Mutating a minibinder against a PPOX class putative F420-dependent enzyme

The target is a PPOX class putative F420-dependent enzyme from the Terrabacteria group.

Target sequence: MMSEAVRAFLNEPRFAVLATIGADGAPHQSVMWYELRGNTIMMNTSEGRVKSANLRRDPRVSICVEDGYRYVTITGRAELVDDQEIAQADIAALAHRYHDPETAERQVAEFRRQKRITLHISIDRVSAHGF

Starting binder sequence: MKLKIEIEDGTIELNIKDEKGGLHNEAFPVKKDGKPYVIFATYIIKDDKVYISFLIKDEEGNTSDLDVTIDKKDVEKTKVELEI

Every complex described here is a computed model, and every outcome is a prediction rather than a measurement.

1. What happens when the starting binder takes p.Val38His, p.Phe40Trp and p.Tyr51Lys together? The mutant scores far below the starting design, which remains the reference. Originally, binder Val38 rests against target Glu66, Phe40 covers target Val17, Cys64 and Glu66, and Tyr51 lies over target Gly25 and Ala26. The mutant cannot be placed reliably on the target. Added bulk and charge may spoil these fits, but no single mutation can be blamed.

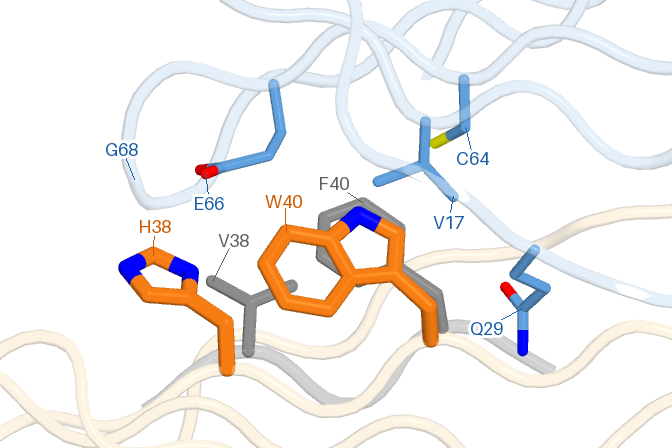
Binder mutations p.Phe40Trp and p.Val38His, with old side chains in gray, new ones in orange, and target Val17, Gln29, Cys64, Glu66 and Gly68 in blue. In every panel, a dashed line is a polar contact in that particular model; only those that persist from model to model count as bonds in the text.

2. How do p.Leu23Ile, p.Glu26Ala and p.Ala27Leu fare as a set? They bring a large predicted loss. In a binder loop, Leu23 nestles among target Ala19, Thr20, Ile21, Pro27, Val61 and Ser62. Isoleucine, which branches nearer the backbone, misses Thr20 and Pro27, and binder Gly21 loses its backbone hydrogen bond to target Arg60. Binder Ala26 gives up a faint contact with target Tyr71, while Leu27 adds target Glu66. A poorer loop fit is plausible, though not isolated here.

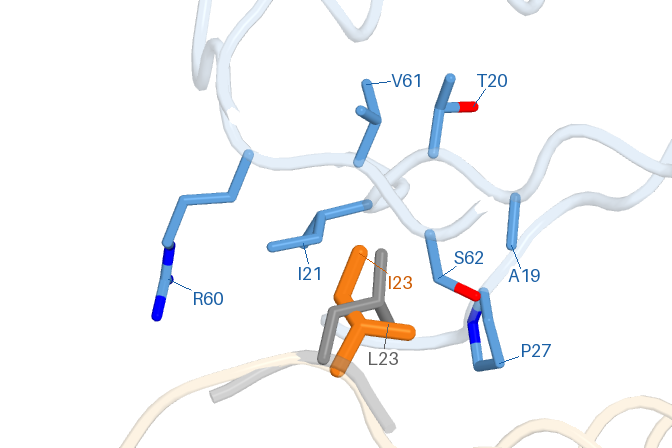
Binder p.Leu23Ile among target Ala19, Thr20, Ile21, Pro27, Arg60, Val61 and Ser62.

3. What does p.Phe54Tyr do? It is predicted to impair binding. With or without the added hydroxyl, this binder strand residue only grazes target Gln29. Its neighbor Ser53 stops packing against Gln29, which suggests an indirect effect, but the ring's own contacts do not explain the loss.

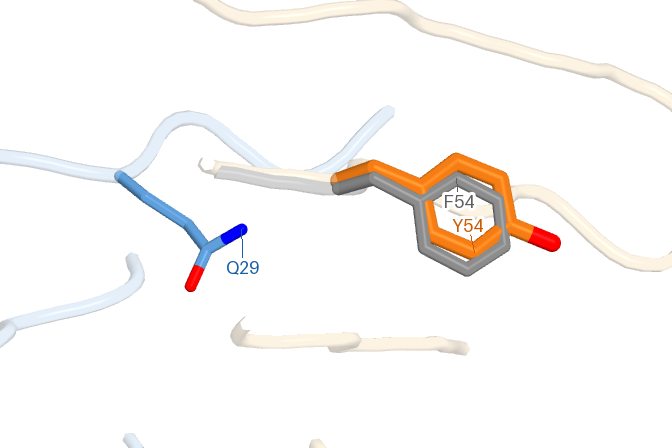
Binder p.Phe54Tyr with target Gln29.

4. Does p.Asn25Ile make a difference? The mutant scores about level with the reference and is not kept. On its binder strand, Asn25 hydrogen-bonds to target Ser62 and the backbone of Ile63, and touches Thr73. Isoleucine instead lies against target Val17, Ser62 and Cys64. Binder Leu55 also reaches Val17, while Phe40 loses its backbone hydrogen bond to target Gln29. New nonpolar contact may roughly repay the lost bonds.

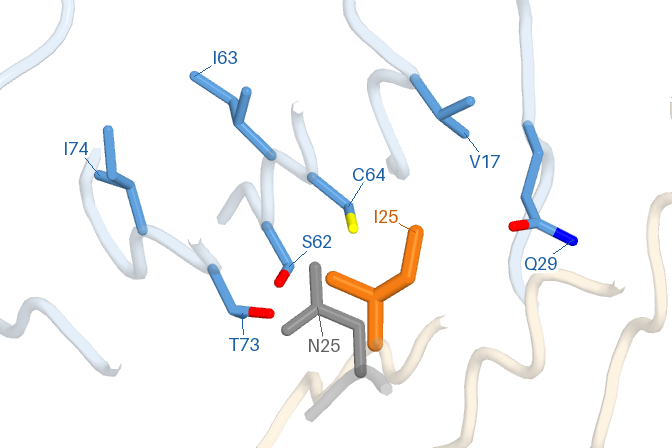
Binder p.Asn25Ile with target Val17, Gln29, Ser62, Ile63, Cys64 and Thr73.

5. What comes of p.Asp67Asn? It yields a predicted gain, and the mutant becomes the reference. This binder strand position makes only glancing contact with target Pro27 before and after, so the contacts offer no explanation. The mutation removes a negative charge with little change of shape, which might matter at longer range or within the binder itself.

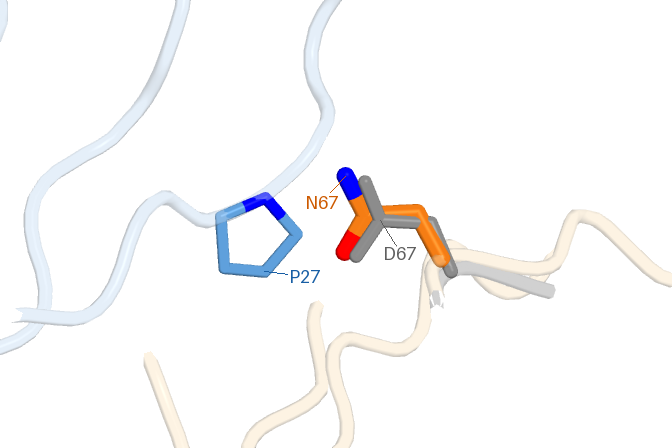
Binder p.Asp67Asn with target Pro27.

6. How does the binder respond to p.Thr42Lys? The predicted loss is large. Binder Thr42 sits on a strand facing target Ala19, Pro27 and Gln29, and hydrogen-bonds to Gln29. With lysine there, no dependable arrangement of the complex emerges. A long, charged side chain probably finds neither room nor a countercharge in this spot.

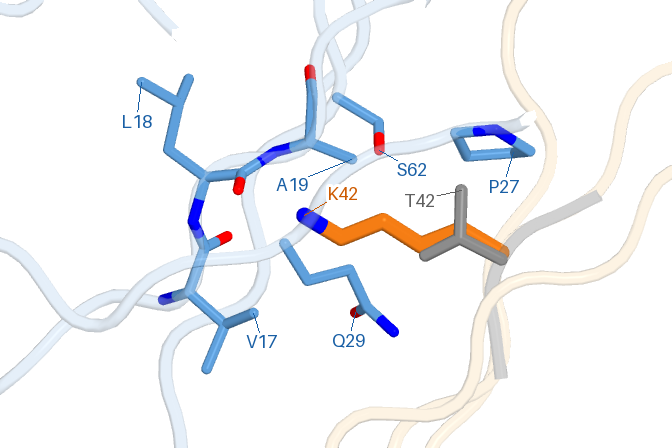
Binder p.Thr42Lys, overlaid on the earlier design's pose, with target Val17, Leu18, Ala19, Pro27, Gln29 and Ser62.

7. What about p.Thr42Ala at the same position? It is predicted to improve binding and joins Asn67 in the reference. Alanine still meets target Pro27 and Gln29, but gives up Ala19 and the hydrogen bond to Gln29. Binder Asn25 also loses its bond to the backbone of target Ile63. Taken with the lysine result, this suggests that small size matters more here than a polar group.

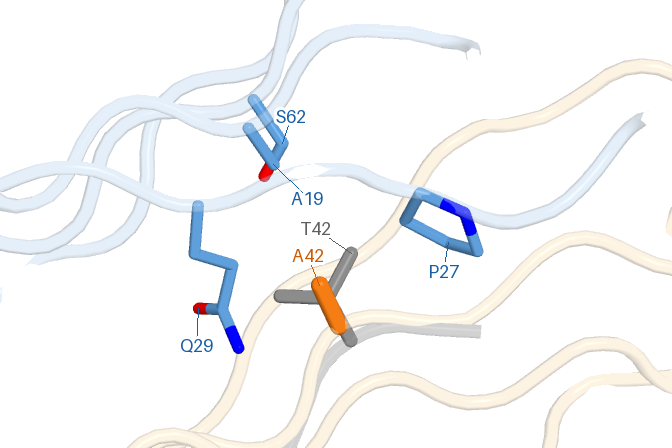
Binder p.Thr42Ala with target Ala19, Pro27, Gln29 and Ser62.

8. What is the effect of p.Ala27Leu alone? The mutant scores below the reference. Binder Ala27, on a strand, touches target Tyr71. Leucine extends to Cys64 and Glu66 as well, and binder Pro29 picks up target Tyr69. The wider contact does not account for the loss, although the extra bulk could disturb how the strands settle together.

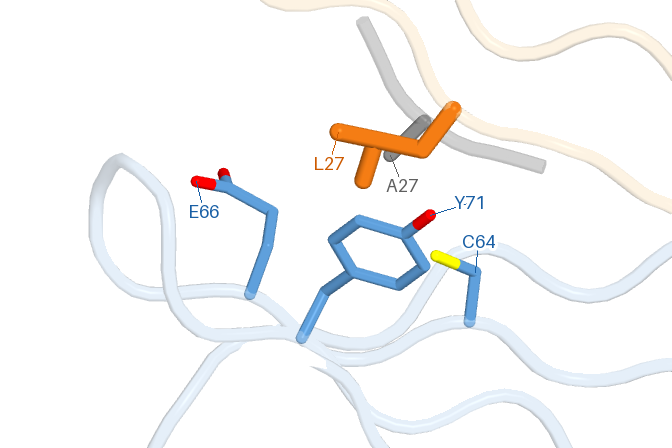
Binder p.Ala27Leu with target Cys64, Glu66 and Tyr71.

9. How does p.Ala27Ile compare with the reference? It too is predicted to impair binding. Isoleucine keeps target Tyr71 and adds Cys64 and Thr73, while binder Asn25 settles against target Ser62 and binder Pro29 against target Tyr69. Both larger side chains touch more of the target yet score below alanine, so this position seems to prefer a small residue.

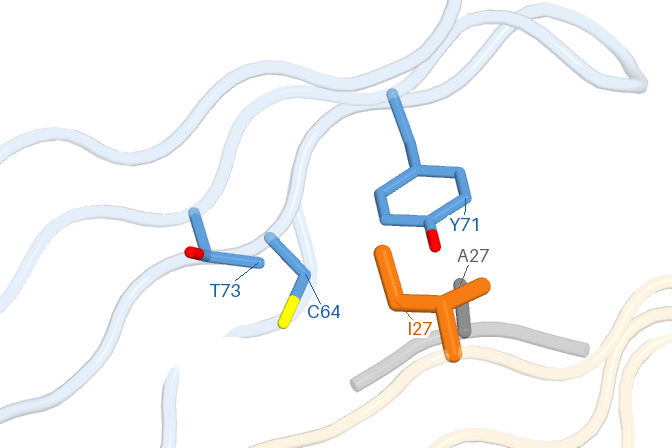
Binder p.Ala27Ile with target Cys64, Tyr71 and Thr73.

10. What follows from combining p.Leu23Phe, p.Ala27Leu and p.Tyr51Arg? The mutant falls far below the reference. Binder Phe23 keeps most of leucine's neighbors but trades target Ser62 for Arg60, and Leu27 adds target Glu66 to Tyr71. Binder Arg51 stays over target Gly25 and Ala26 and gains a hydrogen bond to the backbone of Asp24. Leu27 is unfavorable alone and may contribute, but the shares of the other mutations are unknown.

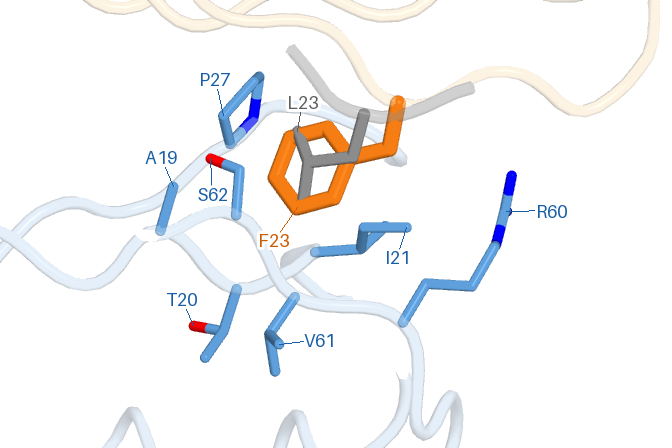
Binder p.Leu23Phe among target Ala19, Thr20, Ile21, Pro27, Arg60, Val61 and Ser62.

11. Where does p.Glu26Tyr leave the design? Predicted binding is essentially unchanged, and the reference stands. The glutamate on this binder strand skims target Tyr71 and Thr73, and tyrosine just as lightly skims Cys64 and Tyr71. Binder Asn25 gains a hydrogen bond to the backbone of target Val17 and contact with Ala19 and Ser62. Meanwhile, binder Leu23, Tyr51 and Ser53 lose packing with target Pro27, Gly25 and Gln29, respectively. These shifts may cancel out.

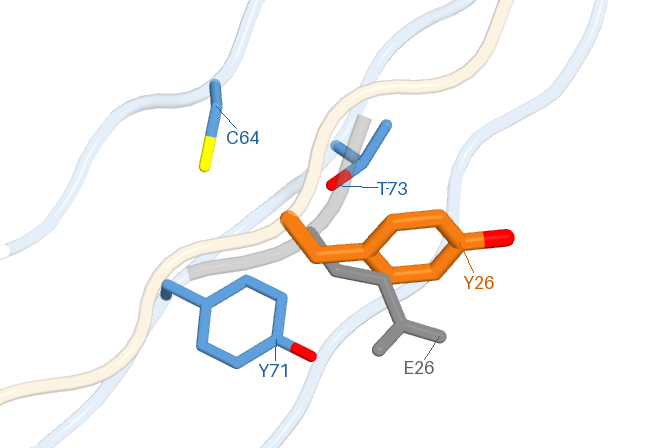
Binder p.Glu26Tyr with target Cys64, Tyr71 and Thr73.

12. What happens with p.His24Leu, p.Asn25His and p.Pro29Arg, all on one binder strand? The mutant scores above the reference and replaces it, carrying all three forward. Where Asn25 offered a backbone hydrogen bond to target Ser62, His25 fits among target Val17, Ala19, Ser62, Ile63, Cys64 and Thr73 and hydrogen-bonds to Gln29 and Ser62. Binder Arg29 firms up a faint contact with target Gly68, position 24 stays marginal, and binder Ala42 loses target Pro27. The salt bridge from binder Lys57 to target Glu66 also goes. Histidine's ring can both pack and hydrogen-bond, which seems suited to this partly polar patch, but the gain belongs to the set.

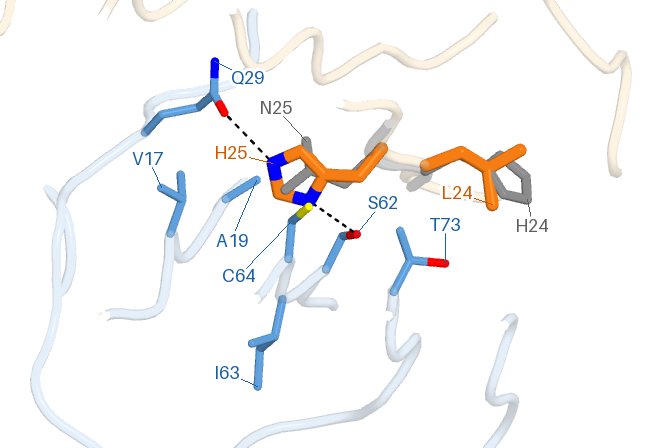
Binder p.Asn25His and p.His24Leu with target Val17, Ala19, Gln29, Ser62, Ile63, Cys64 and Thr73.

13. What does p.Leu23Gln do in the binder loop? It causes a large predicted loss. Leucine's whole cluster of contacts, including target Ala19, Ile21, Pro27 and Val61, disappears, and glutamine merely brushes target His129. Binder Gly21 loses its backbone hydrogen bond to target Arg60, although binder Ala42 regains Pro27. A polar amide is presumably a poor match for this largely hydrophobic patch.

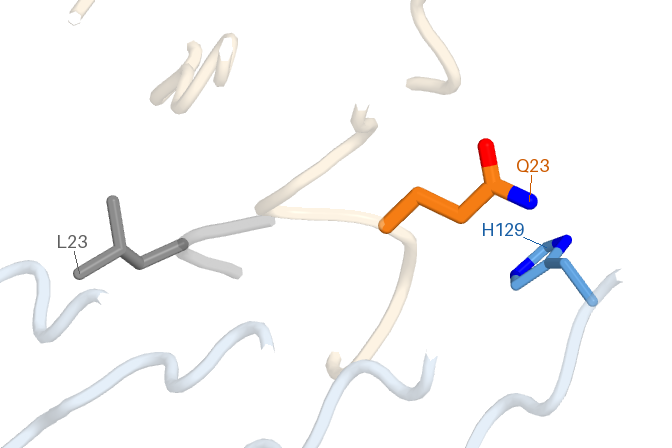
Binder p.Leu23Gln with target His129, the old binder overlaid on the new pose.

14. How does p.Ser53Phe fare? It is predicted to impair binding. On its strand, binder Ser53 lies against target Pro27 and Gln29 and hydrogen-bonds to Gln29 through both backbone and side chain. Phenylalanine keeps the packing and the backbone bond and adds target His28, but it has no hydroxyl. The ring apparently fails to make up for the lost side-chain bond.

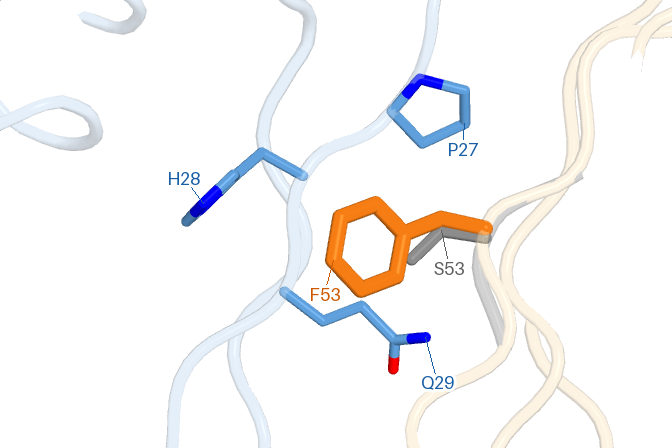
Binder p.Ser53Phe with target Pro27, His28 and Gln29.

15. What is the result of p.His25Leu, p.Glu26Met and p.Ile44Leu together? The mutant scores below the reference. Binder Leu25 still meets target Val17, Ser62 and Cys64, and its backbone bonds to Ser62 and Thr73, but histidine's side-chain hydrogen bonds and broader packing are gone. Binder Met26 stays peripheral, and Leu44 keeps target Ile21 while swapping Pro27 for Gly25. Binder Leu23 and Ser53 lose some packing, whereas Ala42 recovers target Pro27 and Lys57 its salt bridge to target Glu66. Losing histidine is a plausible cause, but it is not tested alone.

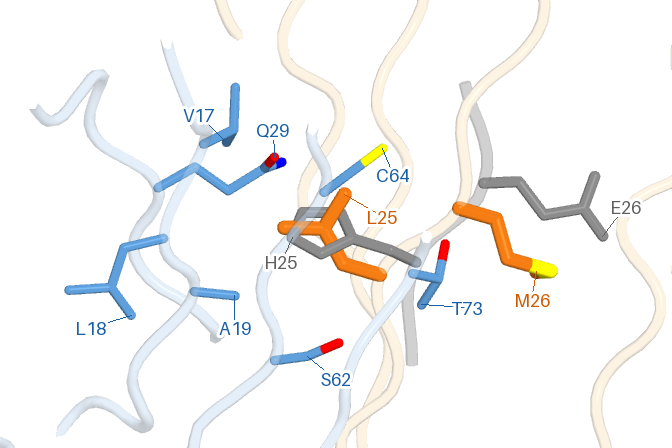
Binder p.His25Leu and p.Glu26Met with target Val17, Ala19, Gln29, Ser62, Cys64 and Thr73.

16. What comes of p.Ile52Val? It scores about the same as the reference and is not adopted. Both side chains at this binder strand position hardly reach target Pro27, so trimming a methyl group probably changes little at the interface.

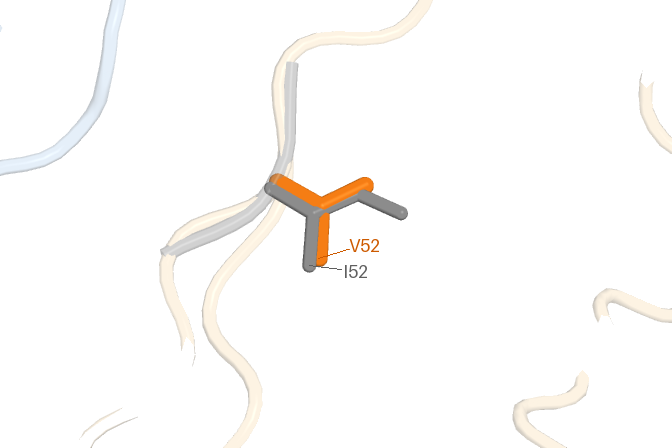
Binder p.Ile52Val, with no target residue near enough to be drawn.

The best design overall is mutant 12, which carries p.His24Leu, p.Asn25His, p.Pro29Arg, p.Thr42Ala and p.Asp67Asn and scores far above the starting binder.

Final binder sequence: MKLKIEIEDGTIELNIKDEKGGLLHEAFRVKKDGKPYVIFAAYIIKDDKVYISFLIKDEEGNTSDLNVTIDKKDVEKTKVELEI

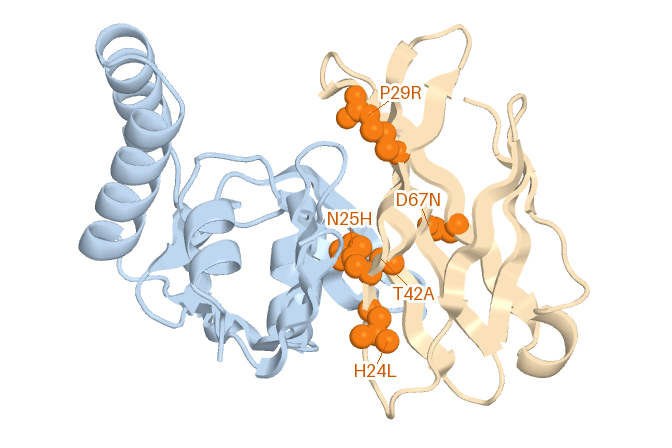
The whole final complex, with the target in pale blue, the binder in pale orange, and side chains that differ from the start as orange spheres.

What, then, does this target want from a binder? The predictions favor leucine at binder position 23, on the hydrophobic patch of target Ala19, Ile21, Pro27 and Val61. They favor histidine at 25, packing and hydrogen-bonding around target Gln29 and Ser62, at least in company with binder Leu24 and Arg29. Small residues do best at several close contacts: alanine at binder positions 27 and 42, and serine at 53, whose hydroxyl bonds to target Gln29. Asparagine is preferred to aspartate at binder position 67, for reasons that remain unclear.

The modelled interface also rests on the binder's aromatic Phe40 and Tyr51 and its aliphatic Val38, Ile44 and Leu55, with polar links from binder Gly21 to target Arg60 and from binder Glu19 to target Arg125. None of these is tested alone. The predictions argue against glutamine at binder position 23, lysine at 42, larger hydrophobic side chains at 27 or 53, and tyrosine at 54. On this surface they favor matching the size and polarity of each site over simply adding contacts.